Mutations in an antibody Fv against a Burkholderia DUF7716 protein

The target was a DUF7716 domain-containing protein from Burkholderia.

Target sequence (residues cited without a prefix): MRGPEDFKNRTFQLAEFIAVVRAKAERRAGYDPAWLYDVYGKDGDAELCPQQTIFIGDTVQVDDEDREIYPERVTELGYVFQYACEHFQDVVDLAYRQKPDASIEEVVRCLNHFDRYDDFLDLGPNGMKSQA

Starting Fv (heavy chain H: and light chain L:, each numbered sequentially): VH: QVQLTESGPGLVAPSQSLSITCTVSGFSYSLGGVHWVRQPPGKGLEWLVVIKKKGSTYYNSALKSRLSISKDNSKSQVFLKMNSLQTDDTAMYYCARGFSMAYWGQGTTLTVSS VL: DIELTQSPATLSVTPGDSVSLSCRASQSVEVLLHWYQQKSHESPRLLIKYADFLESGIPSRFSGSGSGTDFTLSINSVETEDFGMYFCQQFYSNTYTFGGGTKLEIK

Predicted complex (target, then binder):
């Protein structure tokens, strides 16, 4: 990506964006607020699926009373917060670090597991962690 | 910008309880859980406890009987309590945030002395 | 809890030297290990995630390697600002254990 405009304020299929994140194409070394993003979906309570459309937008802000302030474009398009940039990147990076040939379905399971349990799904030789 | 600030009593007598607060400014959904880590003078880091974004808590097994952690999302605060303090609980106490503990406060010193 | 053993405890070097710091886990933590730097009177600073992922903003002279039980932090051409303590930390279990640290000091 030459700049944030190549990925922000756009829709992707989830599988497509996972590939972008795996390649680290949407980030730079060092702190740069212009490269920060959040992942938005149509239903924040639903589990993610690989063919789901997501919106990549500016980060959710928080006022002094800890109330969320969504970017105007996200609200206009009817999207809701799904994933923070840092968490999405960590889950994708760690999934492929543990299993370089992980399927998209396996990575999406890691994303759903982290969202539900605040913990990483183990893709190592011992297989999946508890199916709880 | 995300900042963490620890606040606590500074000096406490033995057998009393510690209560310290981590205040997180700039908090958003992108923020992970909050950890407490301590460092006795001249020694290494000792992880104490985490409260995760969704409220699950995990404790250092050696200290679990004396520790509790809670949070108040409306104030962006995380609270550490530690009972039955002894002189060897004297340390710098840090809060740290994130899945990978990328953000740290400056720490607050606790001295346990009679 | 998983124990992490760091060696050496102290490493005395001259600026410009290249060094390696060791961290050994009591059981496999796969790649779920971080490295931190702590300079005197400062809070810890994350250097390396997941054994070998360089944190944003960290100089490229730092690198990590290893998996399972044996991990290495390498510093190519040590600079004067690199002196201080280095800690490994595992997050394979929910207890997030730190190693005892390695002090990097000027010879």
């Amino acid at each position: 990506m030459r700049g944030p405009e190549d990925f922000k304020n756009r829709t992707f299929q989830l599988a497509e964006f996972i590939a972008v994140v795996r390649a680290k194409a949407e980030r730079r070394a060092g702190y740069d607020p212009a490269w920060l993003y959040d992942v938005y979906g149509k239903d924040g309570d639903a589990e993610l699926c690989p063919q789901q459309t997501i919106f990549i937008g500016d980060t959710v802000q928080v006022d002094d009373e800890d109330r969320e302030i969504y970017p105007e474009r996200v609200t206009e398009l009817g999207y809701v917060f799904q994933y923070a940039c840092e968490h999405f990147q960590d889950v994708v990076d760690l999934a492929y670090r543990q299993k370089p040939d992980a399927s998209i379905e396996e990575v999406v399971r890691c994303l759903n597991h982290f969202d539900r349990y605040d913990d990483f799904l183990d893709l190592g030789p011992n297989g999946m962690k508890s199916q709880a | 910008q995300v900042q963490l600030t620890e606040s606590g009593p500074g000096l406490v007598a033995p057998s009393q309880s510690l209560s310290i607060t981590c205040t997180v400014s700039g908090f958003s959904y992108s923020l992970g859980g909050v950890h407490w880590v301590r460092q006795p003078p001249g020694k290494g880091l000792e992880w104490l406890v985490v409260i995760k974004k969704k409220g699950s808590t995990y404790y250092n097994s050696a200290l679990k009987s004396r520790l509790s952690i809670s949070k108040d999302n409306s104030k962006s605060q995380v609270f550490l309590k530690m009972n039955s303090l002894q002189t060897d609980d004297t340390a710098m106490y840090y809060c740290a945030r994130g899945f990978s503990m990328a953000y740290w406060g400056q720490g607050t010193t606790l001295t346990v002395s009679s | 809890d998983i124990e992490l053993t760091q060696s050496p405890a102290t490493l005395s070097v001259t600026p410009g030297d290249s060094v390696s710091l060791s961290c050994r886990a009591s059981q496999s933590v796969e790649v779920l290990l971080h490295w931190y730097q702590q300079k005197s009177h400062e809070s810890p600073r994350l250097l390396i995630k997941y054994a070998d992922f360089l944190e944003s903003g960290i100089p490229s002279r730092f690198s990590g390697s290893g998996s399972g039980t044996d991990f290495t932090l390498s510093i190519n051409s040590v600079e004067t600002e690199d002196f201080g303590m280095y800690f490994c930390q595992q997050f394979y279990s929910n207890t997030y254990t730190f190693g005892g640290g390695t002090k990097l000091e000027i010879k």

All structures and binding effects were predicted rather than measured, and may be mistaken.

Mutant 1 carried L:Y92→I, which left predicted affinity essentially unchanged. This CDR-L3 tyrosine had only grazed D122 and K129, and isoleucine found no lasting partner, suggesting that the position contributed little. The starting design remained the incumbent.

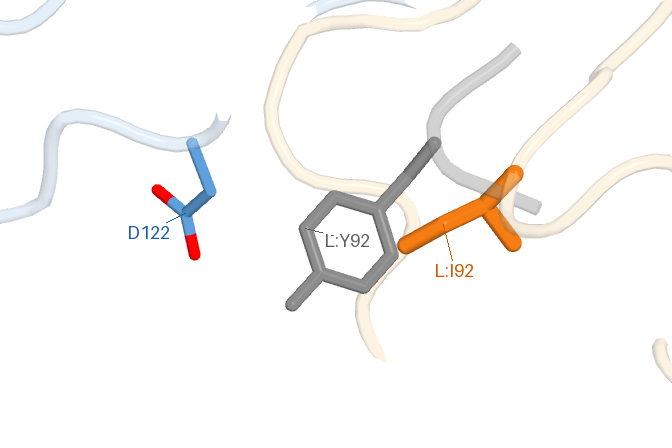
L:Y92→I near D122, with the old side chain in gray, the new one in orange and the target in blue. Dashes in these pictures mark polar contacts in a single prediction; the text counts only contacts that most of the models share.

Mutant 2 combined H:K52→H with L:D52→Y and was a poorer predicted binder. In CDR-H2, histidine still rested against D118 but lacked the lysine's hydrogen bond to its backbone. In CDR-L2, tyrosine lay against R97 and hydrogen-bonded to it, replacing a salt bridge. Either loss could have mattered, and neither mutation was kept.

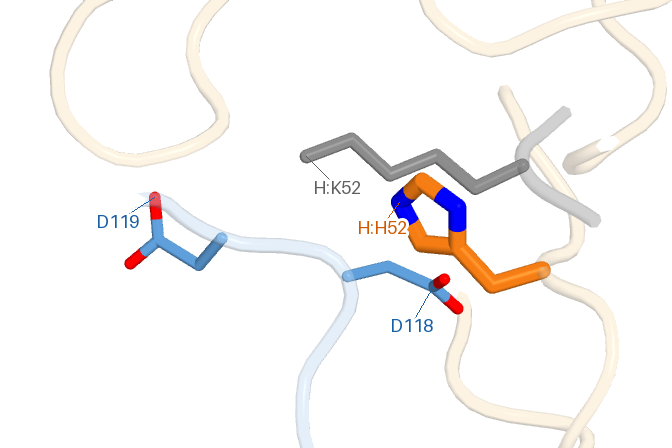
H:K52→H beside D118 and D119.

With H:Y29→F and L:F53→E, mutant 3 was expected to bind about as well as the incumbent, which stayed. The pose shifted, and the new CDR-H1 phenylalanine settled against V60, E68 and F81, where tyrosine had merely brushed E68. The CDR-L2 glutamate traded packing against D93 and R97 for a salt bridge to K24, while bringing its negative charge near D93. Gains and costs may have cancelled.

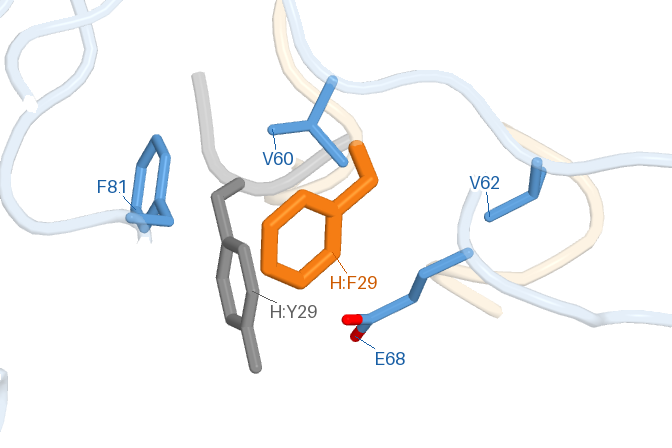
H:Y29→F with V60, V62, E68 and F81.

Mutant 4 introduced H:S30→A and L:L32→V, and predicted affinity decreased. The CDR-H1 serine had sat at the fringe of F81, A84 and H87, while the CDR-L1 leucine had made hydrophobic contact with L94. A shorter valine might reach L94 less well, but the mutant could not be placed reliably on the target, so no contacts could explain the result. It was dropped.

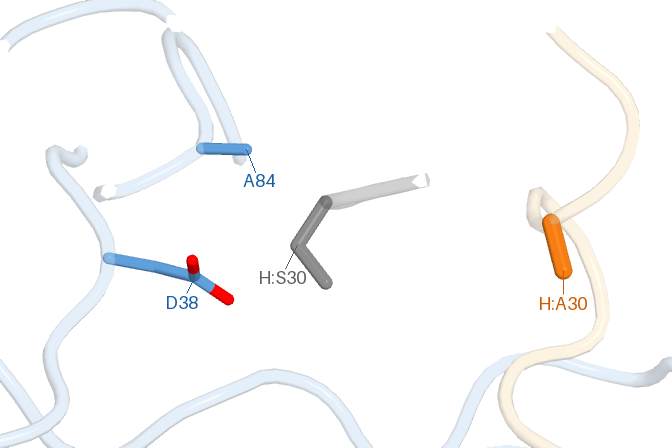
H:S30→A with D38 and A84, the mutant superimposed on the earlier design's pose.

In mutant 5, H:G32→F and H:A102→Y greatly improved the modelled interface. The CDR-H1 glycine had scarcely reached H87, whereas phenylalanine covered A84, E86 and H87. In CDR-H3, an alanine with no stable contact became a tyrosine that lay along E86 and D90 and hydrogen-bonded to D90. Nearby, H:S28 gained a hydrogen bond to E68, H:L31 met F81, and H:K53 met H87. The rings probably filled vacant space beside the target's acidic helix, although their separate contributions were unresolved. This mutant became the incumbent.

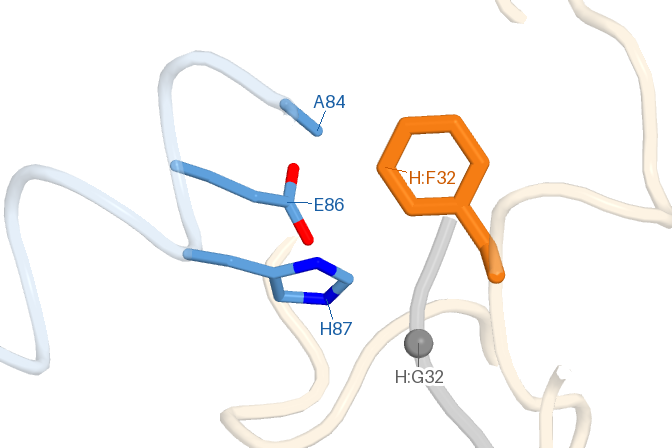
H:G32→F with A84, E86 and H87.

Mutant 6, H:Y102→E with H:Y103→F, was expected to reduce affinity. Glutamate gave up the tyrosine's packing and its hydrogen bond to D90, and put a negative charge beside E86, a plausible source of repulsion. The neighbouring CDR-H3 residue lost its faint contact with Y31 and E86. Both tyrosines were retained.

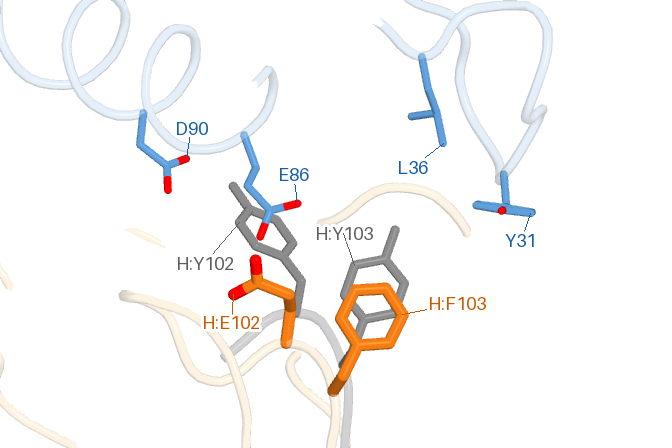
H:Y102→E and H:Y103→F with Y31, L36, E86 and D90.

Mutant 7 paired H:S28→T with H:F32→I, and predicted affinity decreased sharply. Threonine leaned on F81 instead of hydrogen-bonding to E68. Isoleucine still touched H87 but not A84 or E86, suggesting that a branched side chain could not span the surface covered by the ring. H:K53 also switched its salt bridge from D118 to D115, and the framework residue H:S76 lost its hydrogen bond to D66. The incumbent stood.

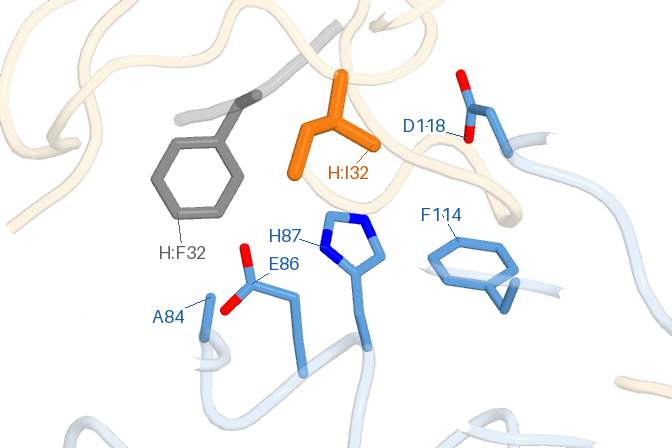
H:F32→I with A84, E86, H87, F114 and D118.

L:Y50→R, in mutant 8, made no appreciable difference to predicted affinity. The CDR-L2 tyrosine had hydrogen-bonded to the side chain and backbone of D90. Arginine instead formed salt bridges with D90 and D93 while staying against L94. These appeared to be comparable ways of engaging the acidic helix, and tyrosine was kept.

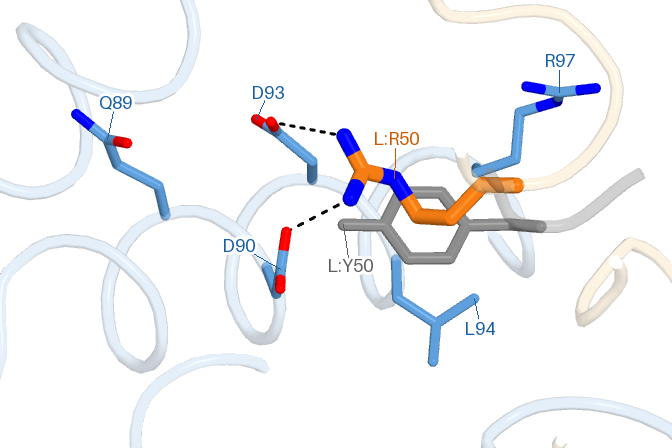
L:Y50→R with Q89, D90, D93, L94 and R97.

Mutant 9 carried H:K54→H and H:F99→W, and the modelled interface held roughly level. In CDR-H2, histidine exchanged contact with R116 for a hydrogen bond to the D115 backbone. In CDR-H3, tryptophan preserved the aromatic contacts with F114 and F120 and extended to D90 and L94. However, H:K53 lost its contact with H87 and its salt bridge to D118, and L:F91 left F120, perhaps offsetting the gains. Neither mutation was adopted.

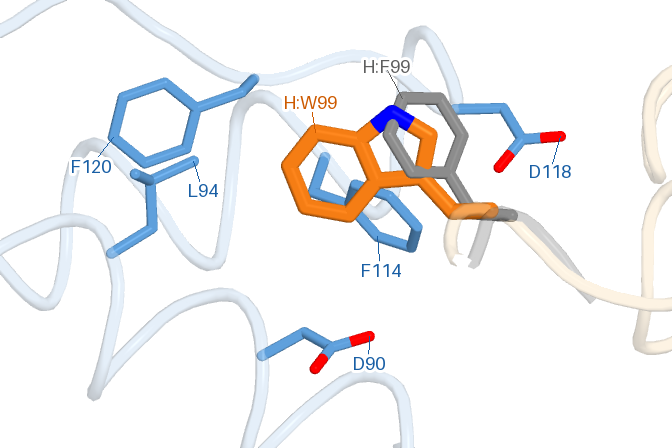
H:F99→W with D90, L94, F114, D118 and F120.

Mutant 10, H:F27→L, was a poorer predicted binder and was set aside. Both side chains only skimmed V62, so direct contacts did not explain the result. Elsewhere, the H:S76 bond to D66 and the L:F91 contact with F120 disappeared, while the L:Y50 backbone gained a hydrogen bond to R97. The phenylalanine may have acted indirectly by supporting the shape of CDR-H1.

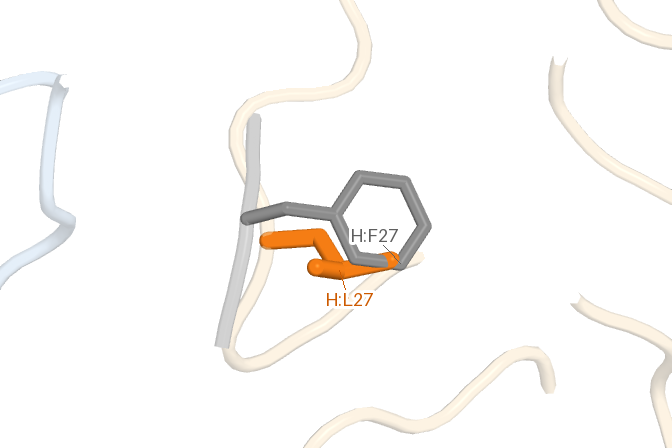
H:F27→L, with no target residue near enough to be drawn.

When H:K53→Y and L:Y96→L were combined in mutant 11, the modelled interface deteriorated. The CDR-H2 tyrosine touched H87, F114 and D118 and bonded to D118 through its backbone, but could not reproduce the lysine's salt bridge. That bridge had also vanished in mutant 9 without a net penalty, so its loss was at most a tentative explanation. Neither CDR-L3 side chain made a stable target contact, though an indirect effect remained possible. The incumbent was unchanged.

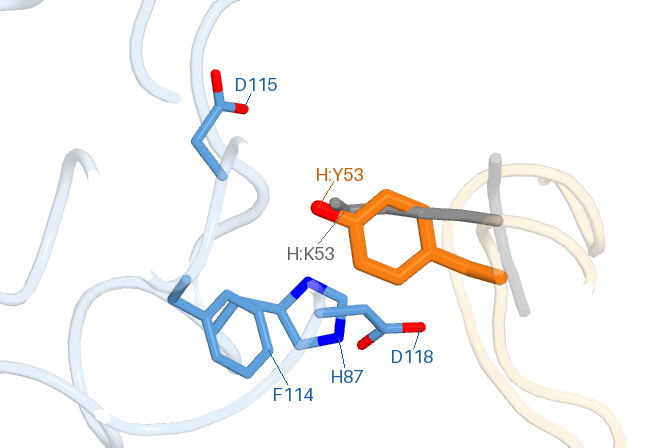
H:K53→Y with H87, F114, D115 and D118.

H:F32→S and H:S100→D made mutant 12 a much poorer predicted binder. Serine abandoned the ring's contacts with A84, E86 and H87 and only grazed D118. In CDR-H3, aspartate replaced a hydrogen bond to D90 with a like charge beside it. The pose shifted, separating H:S28 from E68 and H:L31 from F81. Lost packing and repulsion probably both contributed, and the pair was discarded.

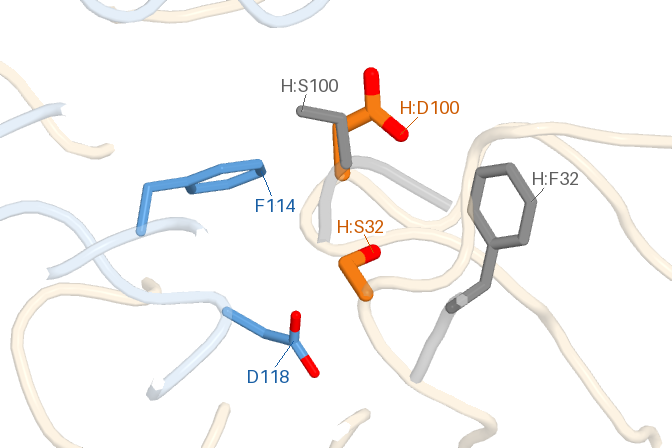
H:F32→S and H:S100→D with F114 and D118, the old binder superimposed on the new pose.

Mutant 13 brought together H:K52→Y and H:F99→G, which were expected to reduce affinity substantially. Like histidine earlier, tyrosine stayed against D118 without bonding to its backbone, and the incumbent's salt bridge to D119 also went. Glycine removed the ring that had met F114 and F120, leaving only a marginal contact with H87. This region seemed to favor both a positive charge and an aromatic partner, and neither mutation was carried forward.

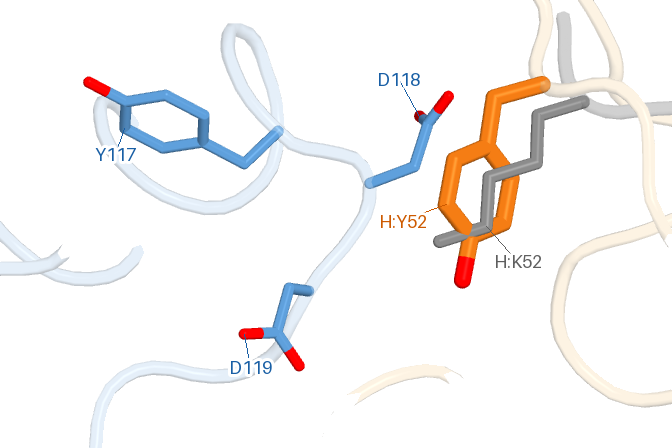
H:K52→Y with Y117, D118 and D119.

With H:L31→H alone, in mutant 14, predicted affinity increased. Histidine maintained the leucine's contact with F81 and added a hydrogen bond to E68, although H:K53 drew away from H87. A polar ring plausibly suited this CDR-H1 position because it could meet an aromatic neighbour and a carboxylate at once. The mutant became the incumbent.

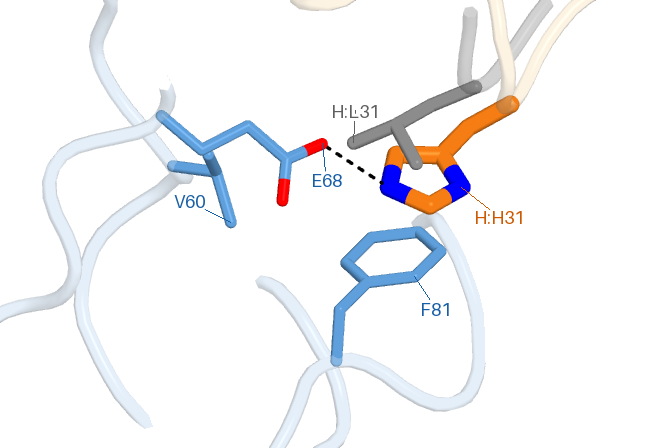
H:L31→H with V60, E68 and F81.

Mutant 15 added H:S28→P and L:F53→M and was a better predicted binder. Proline surrendered the serine's hydrogen bond to E68 but nestled against V60, V62 and E68. The flexible methionine kept the phenylalanine's contacts with K24 and D93 and also reached R97. Elsewhere, H:K54 met D118, H:Y103 met Y31, and H:F99 exchanged F114 for D90, while hydrogen bonds from H:K53 to the D115 backbone and from L:Y50 to the D90 side chain were lost. Broader packing may have outweighed those losses, but neither mutation could be credited alone. Both were kept.

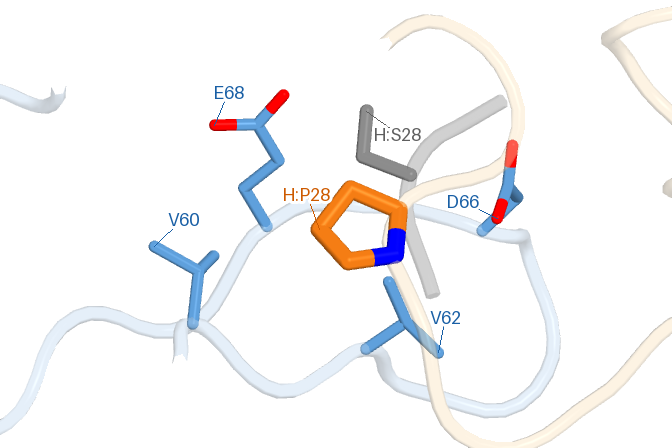
H:S28→P with V60, V62, D66 and E68.

Mutant 15 was the best design overall, a far better predicted binder than the start, with a confidently modelled interface. It carried H:S28→P, H:L31→H, H:G32→F, H:A102→Y and L:F53→M.

Final sequence: VH: QVQLTESGPGLVAPSQSLSITCTVSGFPYSHFGVHWVRQPPGKGLEWLVVIKKKGSTYYNSALKSRLSISKDNSKSQVFLKMNSLQTDDTAMYYCARGFSMYYWGQGTTLTVSS VL: DIELTQSPATLSVTPGDSVSLSCRASQSVEVLLHWYQQKSHESPRLLIKYADMLESGIPSRFSGSGSGTDFTLSINSVETEDFGMYFCQQFYSNTYTFGGGTKLEIK

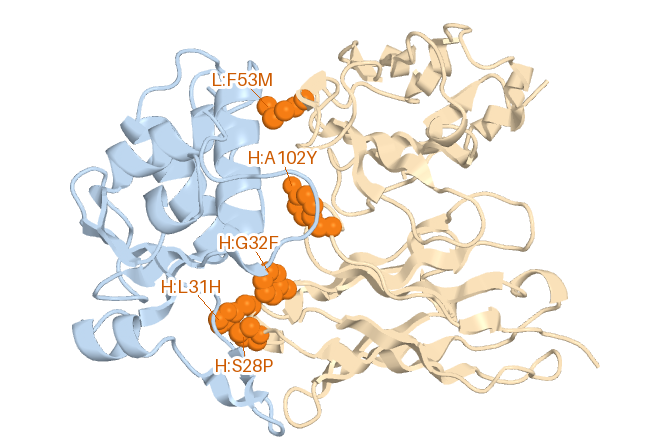
The whole final complex, with the target in pale blue, the binder in pale orange and side chains that differed from the start as orange spheres.

Taken together, the predictions favored aromatic bulk and hydrogen-bond donors along the target's acidic helix: H:F32 against A84, E86 and H87, with H:Y102 and H:S100 bonding to D90. Around D118 and F120, they favored lysines at H:52 and H:53 and a large ring, phenylalanine or tryptophan, at H:99. Beside E68 and F81, the polar ring of H:H31 gave the only gain traced to a single mutation, while proline at H:28 fitted the adjacent valines. On the light chain, the preferred design had L:L32 against L94, L:D52 paired with R97 and methionine at L:53, and either tyrosine or arginine served at L:50.

The predictions argued against shrinking the rings at H:27, H:32 or H:99, replacing H:K52 or H:K53 with neutral rings, and placing acidic side chains at H:100 or H:102 near D90 and E86. Most of these preferences came from paired mutations, so their assignment to individual positions remained an inference.